Engineer: How does a nanobody grip a site made largely of β-strands, where greasy side chains lie among polar and charged ones? The target is a gliding motility-associated GldM C-terminal domain-containing protein from Flavobacterium.

Target sequence: MKRILYIFLCLPLLHFSQKKDCIYDFEEKTDSTYIKATNGKLMYEKVFGNSKEFIQFKLINNNGIPTLEFQQIQKSQDFIPVRCFNNKSKVILQLEDGKIISLISAVEDVCSNLTYIDSEKSNIRILNAYFLFTKTNYESLKKSRITVMRVHYAGESKDYIISDELQSEILNERVKPSLYFIENLECIE

Starting nanobody: QVQLQESGGGLVQAGGSLRLSCAASGRTGTLFAMGWFRQAPGKEREFVAAVIWSVGITYYADSVKGRFTISRDNAKNTVFLQMNSLKPEDTAVYYCAGRVLPDFLRSVEDADYWGKGTQVTVSS

Predicted starting complex, target first:
């Protein structure tokens, strides 16, 4: 009777490990490669006058190398200055527990592309780049919420407040950016 | 692989309206942008409209601005092209297109996936 009870008690403990339901935009496995990428998640949205700025993250496992994909989209009726990343660029994350985590550029020289939309009298810029984790940074990010993101672009830095809850005005979407790594890093393990 | 399937083409009188649909299936999560191109007989395929999927930002060719509206339904992986105030010059085969790379879908070379096309004929 005690042996049967121990078996049943072990089953509830397996439920506490919580299986994460991961959504992938891309997953490819061949004999020599394995790549998977999570779906994009909105991290930051700013709407001010005729200007909009969006930052989204994806996580990638590239043959065992965990990588952050950083996507920034800007729209404005005003001129939008170019932004670039180089090999010295960083994404710096302040965590709620006080740790400061740096992710380092995996790109050499990438600048935002510009187009003009005459029908909306608006400029759009798209910037996409990749950043690498270290093992120490990776584990710390799983344990604490993000509070501030500082991005070191080529030639400038900018701070982004990372909220606990973000309701997108344009996407009709609710996300929890501060929890991003806590909730999603296991998906690329 | 992504499969794109257009529907909603047909014959319409000048000044009329028509709504095209493009349903995406397969690995649709890889698409950064979706849009519409068209090809009139004897002409090259040209850009009409696109939407950046993740943020819903839309853009249009000058020839259709103010008359056509692209929209999306995230739940159904579908984009729509609402075509109003149609002109005989809008007669063409309309193609749905998808782009994987995180950049603009604006030229034929930008597209990674194509639908088979749907005919739109605007009579005067």
């Amino acid at each position: 009777m005690k042996r049967i009870l121990y078996i049943f008690l072990c089953l509830p403990l397996l439920h506490f490990s919580q299986k994460k339901d991961c959504i992938y935009d891309f997953e490819e496995k061949t004999d020599s490669t394995y790549i998977k990428a999570t779906n994009g998640k909105l991290m930051y949205e700013k709407v001010f006058g005729n200007s909009k700025e969006f930052i989204q993250f994806k996580l990638i496992n590239n043959n065992g190398i965990p990588t952050l994909e950083f996507q920034q989209i800007q729209k404005s009726q005003d001129f939008i200055p170019v932004r670039c990343f180089n090999n010295k660029s960083k994404v710096i994350l302040q965590l709620e527990d006080g740790k400061i985590i740096s992710l380092i550029s995996a790109v050499e020289d990438v600048c935002s592309n510009l187009t003009y939309i005459d029908s909306e009298k608006s400029n759009i810029r798209i910037l996409n780049a990749y950043f690498l984790f270290t093992k120490t940074n990776y584990e710390s990010l799983k344990k604490s919420r993000i509070t501030v993101m500082r991005v070191h672009y080529a030639g400038e830095s900018k701070d982004y407040i990372i909220s606990d809850e973000l309701q997108s005005e344009i996407l009709n979407e609710r996300v929890k950016p501060s929890l991003y790594f806590i909730e999603n890093l296991e998906c690329i393990e | 692989q992504v499969q794109l399937q257009e529907s909603g083409g047909g014959l319409v009188q000048a000044g009329g309206s028509l709504r095209l649909s493009c349903a995406a299936s397969g690995r649709t999560g890889t698409l950064f942008a979706m849009g519409w191109f068209r090809q009139a007989p004897g002409k090259e395929r040209e850009f009409v409209a696109a939407v950046i999927w993740s943020v819903g930002i839309t853009y249009y060719a000058d020839s259709v601005k103010g008359r056509f509206t692209i929209s999306r339904d995230n739940a159904k992986n579908t984009v729509f092209l609402q075509m109003n105030s149609l002109k005989p010059e809008d007669t063409a085969v309309y193609y749905c297109a998808g782009r994987v790379l995180p950049d603009f879908l604006r030229s034929v070379e930008d597209a990674d996936y194509w639908g088979k096309g749907t005919q739109v004929t605007v009579s005067s």

Analyst: It has to cover the hydrophobic groups without stranding the polar ones. Every structure and verdict here comes from computer prediction, with nothing measured at the bench. Numbering runs sequentially along each chain, including the nanobody.

Engineer: Take G29N/F104M/R106S. In CDR1, G29 grazes target D25. In CDR3, F104 packs on target N113, T115, I124 and I126, and R106 hydrogen-bonds to T115.

Analyst: This mutant is predicted to be tolerated, and the parent stays. N29 hydrogen-bonds to the backbone of target Y24 and D25, M104 lies against T115, I117 and I124, and S106 has no steady contact. Gains and losses may cancel.

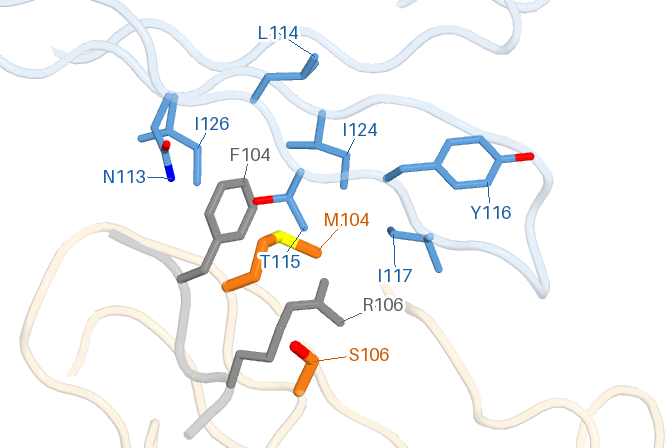
F104M and R106S near target T115, I117 and I124, with old side chains gray, new ones orange and target residues blue. The close-ups each come from a single predicted structure, whose polar contacts are dashed; only those that persist from model to model count as bonds in the text.

Engineer: What about F32I/S54R/F104I? F32 in CDR1 rests on target I73 and I126, S54 in CDR2 hydrogen-bonds to target Q56, and F104 covers the patch around T115.

Analyst: No real change is expected, so the parent stands. The pose shifts, and R54 keeps the Q56 bond while adding a salt bridge to target E173. But I32 holds only I126, and I104 only T115, so thinner packing may offset the new charge pair.

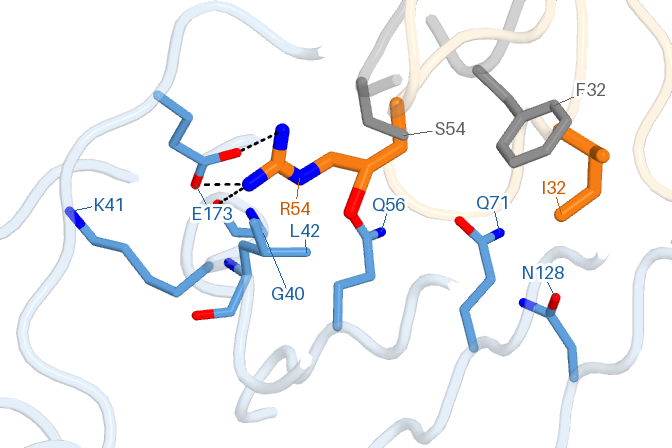
S54R and F32I with target Q56, Q71, N128 and E173.

Engineer: And R27L/I57V/D103K? R27 in CDR1 leans on target F26, I57 in CDR2 packs on F54, K75 and I124, and D103 hydrogen-bonds to N113.

Analyst: That is expected to hurt, and it is dropped. No reliable pose emerges. Shortening a packed side chain or reversing a charge could be responsible, but the edits can't be separated.

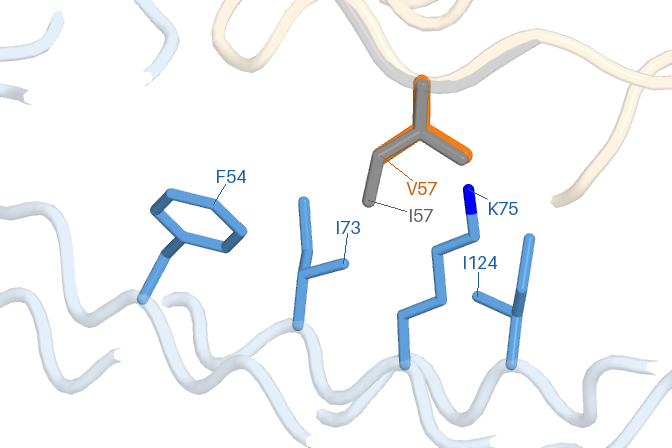
I57V laid onto the parent's pose, beside target F54, I73, K75 and I124.

Engineer: How does T30S/T58A/F104I fare? T30 pairs backbones with target D25 and touches F26, T58 in CDR2 brushes I117 and E120, and F104 still has its original contacts.

Analyst: It is predicted to be advantageous and becomes the parent. S30 keeps the backbone pairing, A58 makes little contact, and I104 packs on target T115, I124 and I126. Framework residues Y60 and K65 gain hydrogen bonds to target S119, while R106 loses its bond to T115. The nanobody may seat better, though no single edit earns the credit.

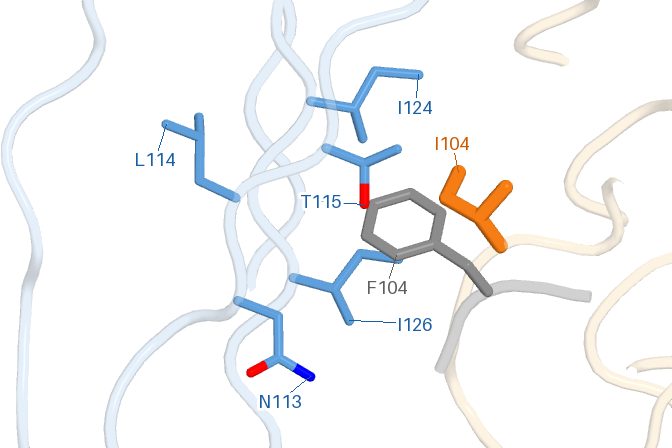
F104I among target N113, T115, I124 and I126.

Engineer: Consider F32W alone. In this parent, F32 touches target Q71, I73 and I126.

Analyst: The prediction is severely damaging, with no dependable pose, so F32 stays. The smaller isoleucine was tolerated in combination, which suggests a space too tight for tryptophan.

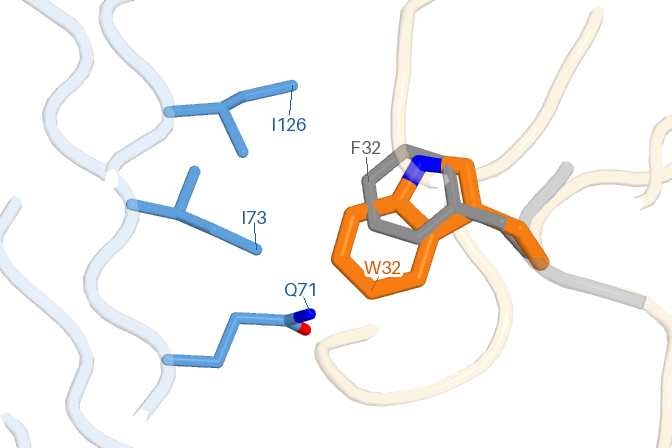
F32W beside target Q71, I73 and I126.

Engineer: What of G29A/G56P? G29 lightly touches target D25 and K58, and G56 in CDR2 just reaches the loop residues I170 and L171.

Analyst: The pair is expected to hurt and is set aside. A29 packs on D25, and P56 on I170 and L171, so the contacts don't explain the loss. Proline might strain CDR2, but it isn't tested alone.

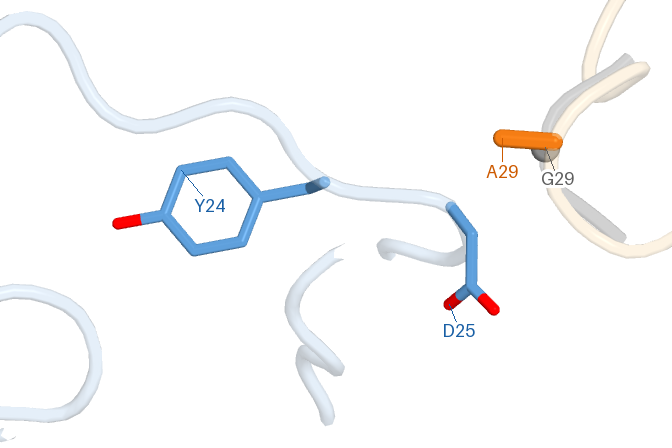
G29A next to target Y24 and D25.

Engineer: Then I52V, in CDR2, where I52 only skims target I73?

Analyst: It is predicted to be highly damaging, so I52 remains. The complex has no trustworthy pose. So light a contact hardly accounts for that; perhaps isoleucine's exact shape supports the neighbouring loop residues.

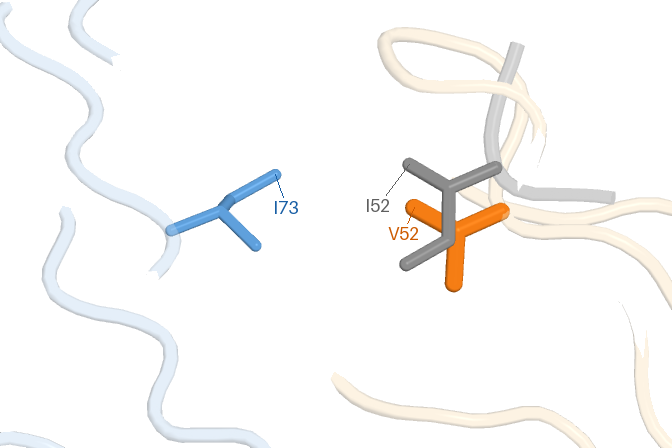
I52V near target I73.

Engineer: Take P102Y/R106I in CDR3. P102 rests on target N128, and R106 now only brushes Y116 and I117.

Analyst: These edits are predicted to be tolerated, without displacing the parent. Y102 keeps N128 and hydrogen-bonds to target E69, while I106 packs on I117. Elsewhere, F32 loses target Q71 and K65 loses its packing on S119, possibly cancelling the gains.

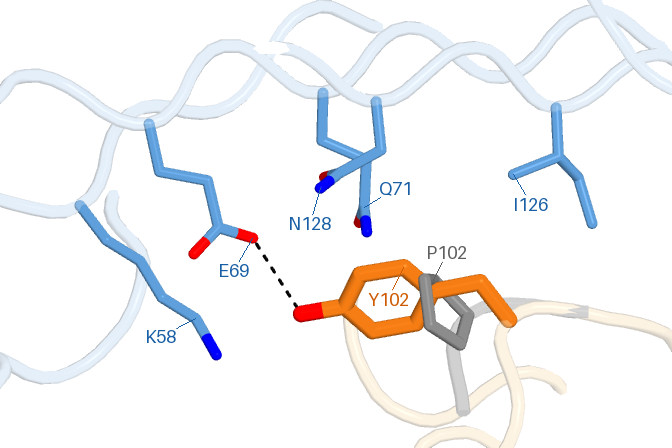
P102Y with target E69, Q71 and N128.

Engineer: And S30N? S30 pairs its backbone with that of target D25.

Analyst: It is expected to make little difference, and S30 is kept. N30 retains only a glancing contact with D25, so that backbone bond appears dispensable here.

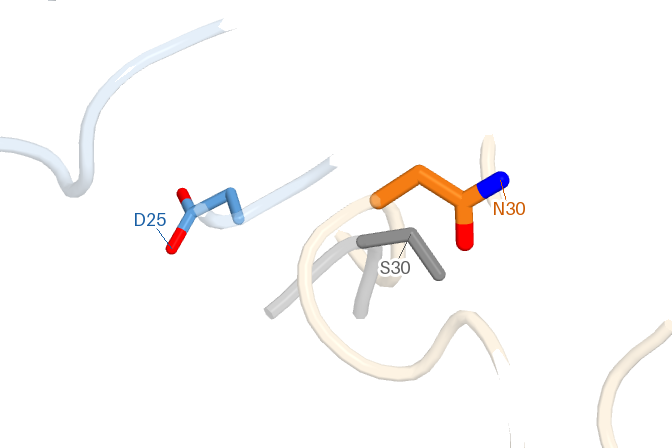
S30N beside target D25.

Engineer: What happens with G56L/A58T? G56 sits at the fringe of target I170 and L171, and A58 grazes K75 and E120.

Analyst: This mutant is expected to help and is the new parent. L56 packs on target L171, and the restored T58 makes a backbone hydrogen bond with K75. R106 also settles on I117, though K65 loses its bond to S119. Leucine may cover the greasy loop without proline's rigidity, but either edit could supply the gain.

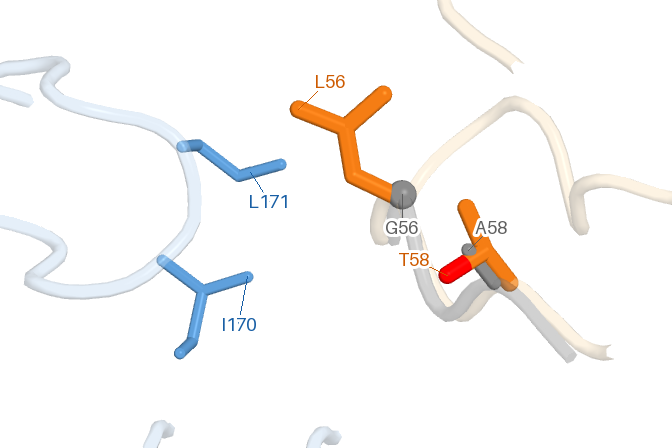
G56L and A58T, shown with target I170 and L171.

Engineer: Consider G26L/I52Y. G26 in CDR1 has no steady target contact, and I52 now packs on target I73.

Analyst: Together they are predicted to be very damaging, and neither is kept. No convincing pose is found. With valine also costly at 52, a need for isoleucine's shape is plausible, though losing G26 may contribute.

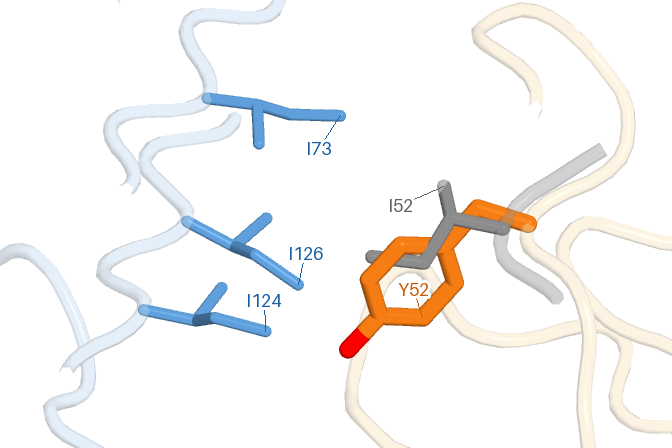
I52Y near target I73, I124 and I126.

Engineer: How about I104T? I104 lies against target T115, I124 and I126.

Analyst: Threonine is predicted to be advantageous and carries forward. T104 still packs on T115 and I124, and now hydrogen-bonds to T115. The gain comes despite Y59 and K65 losing contacts with target E120. Threonine is β-branched like isoleucine, but its hydroxyl probably suits this partly polar patch better than the nonpolar residues tried.

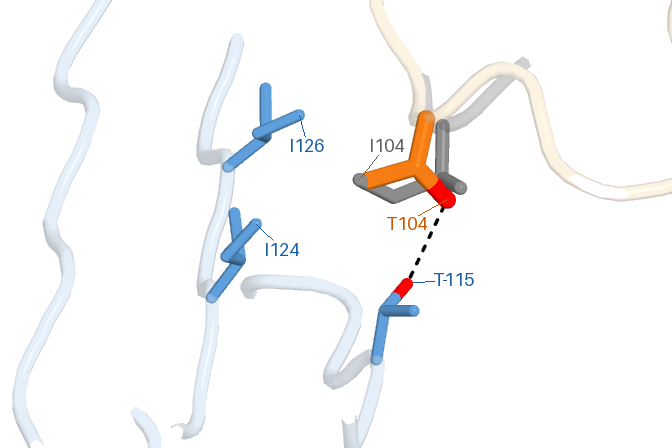
I104T with target T115, I124 and I126.

Engineer: And R106Y? In this parent, R106 packs on target T115 and I117 and hydrogen-bonds to the backbone of Y116.

Analyst: That edit is expected to help, so it joins the parent. Y106 gives up the hydrogen bond but keeps the packing, and S30 regains its backbone pairing with target D25. A rigid ring may cover this surface better than flexible arginine or the smaller serine and isoleucine, both tried only in combinations.

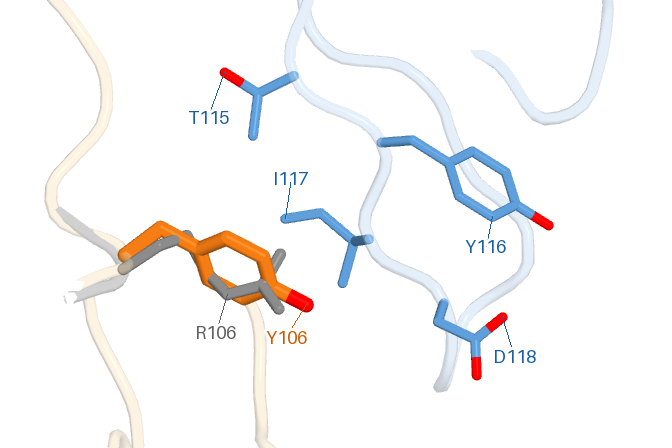
R106Y beside target T115, Y116 and I117.

Engineer: What about S54Y/I57Y/Y59V, all in CDR2? S54 hydrogen-bonds to target Q56, I57 packs on F54 and K75, and Y59 covers I117 and I124.

Analyst: It is expected to hurt badly, leaving the parent unchanged. No credible pose remains. The new rings may crowd the interface while valine uncovers hydrophobic surface, but the blame can't be apportioned.

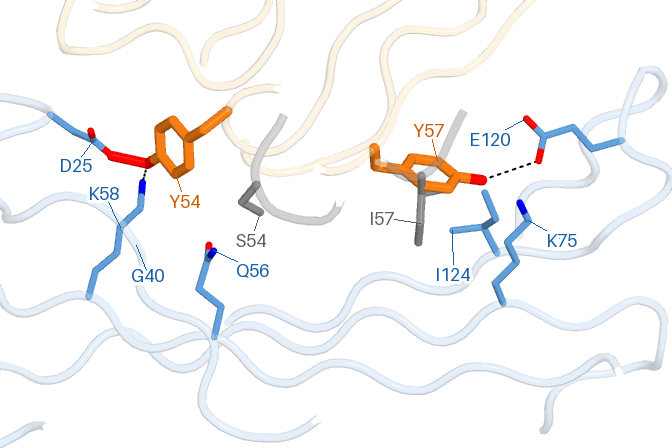
S54Y and I57Y with target Q56, K75 and I124.

Engineer: And S54F/L56W? S54 has its bond to target Q56, and L56 rests on L171.

Analyst: This pair is predicted to be strongly damaging and is discarded. F54 packs on target K41, L42 and Q56 without the hydrogen bond, W56 scarcely reaches I170 and L171, and S30 loses its pairing with D25. Arginine kept the Q56 bond and was tolerated, so bonding and shape may matter more than size at 54, though tryptophan could equally be the cause.

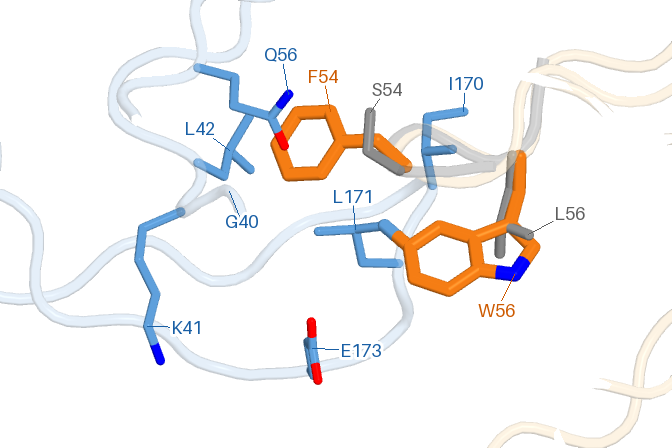
S54F and L56W among target K41, L42, Q56, I170 and L171.

Engineer: Which design comes out best overall?

Analyst: The one carrying T30S/G56L/F104T/R106Y, with position 58 back at threonine. Its modelled interface is confident, and it is predicted to be far better than the start.

Final nanobody: QVQLQESGGGLVQAGGSLRLSCAASGRTGSLFAMGWFRQAPGKEREFVAAVIWSVLITYYADSVKGRFTISRDNAKNTVFLQMNSLKPEDTAVYYCAGRVLPDTLYSVEDADYWGKGTQVTVSS

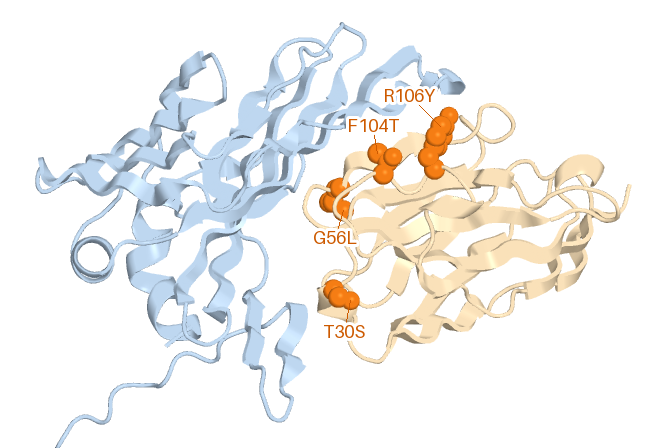
The whole final complex, with the target pale blue, the binder pale orange and side chains that differ from the start as orange spheres.

Engineer: So what does this target want from a binder?

Analyst: The predictions favor closely fitted hydrophobic side chains, with F32, I52, V55 and I57 over target F54, I73 and I126, and Y59 on I117 and I124. Leucine at 56, against target L171, belongs to a favored pair of edits. The clearest single gains are in CDR3: a small hydrogen-bonding threonine at 104 and an aromatic tyrosine at 106, both meeting target T115.

Polar contacts complete the modelled interface: S54 with target Q56, D103 with N113, T58 with K75, and framework Y60 and K65 with S119. Position 30 looks more forgiving.

The predictions argue against tryptophan at 32 and even a trim to valine at 52. Less certainly, since these came in combinations, they disfavor aromatic rings at 52, 54, 56 and 57, and proline at 56. Extra contacts alone do not ensure a better predicted fit.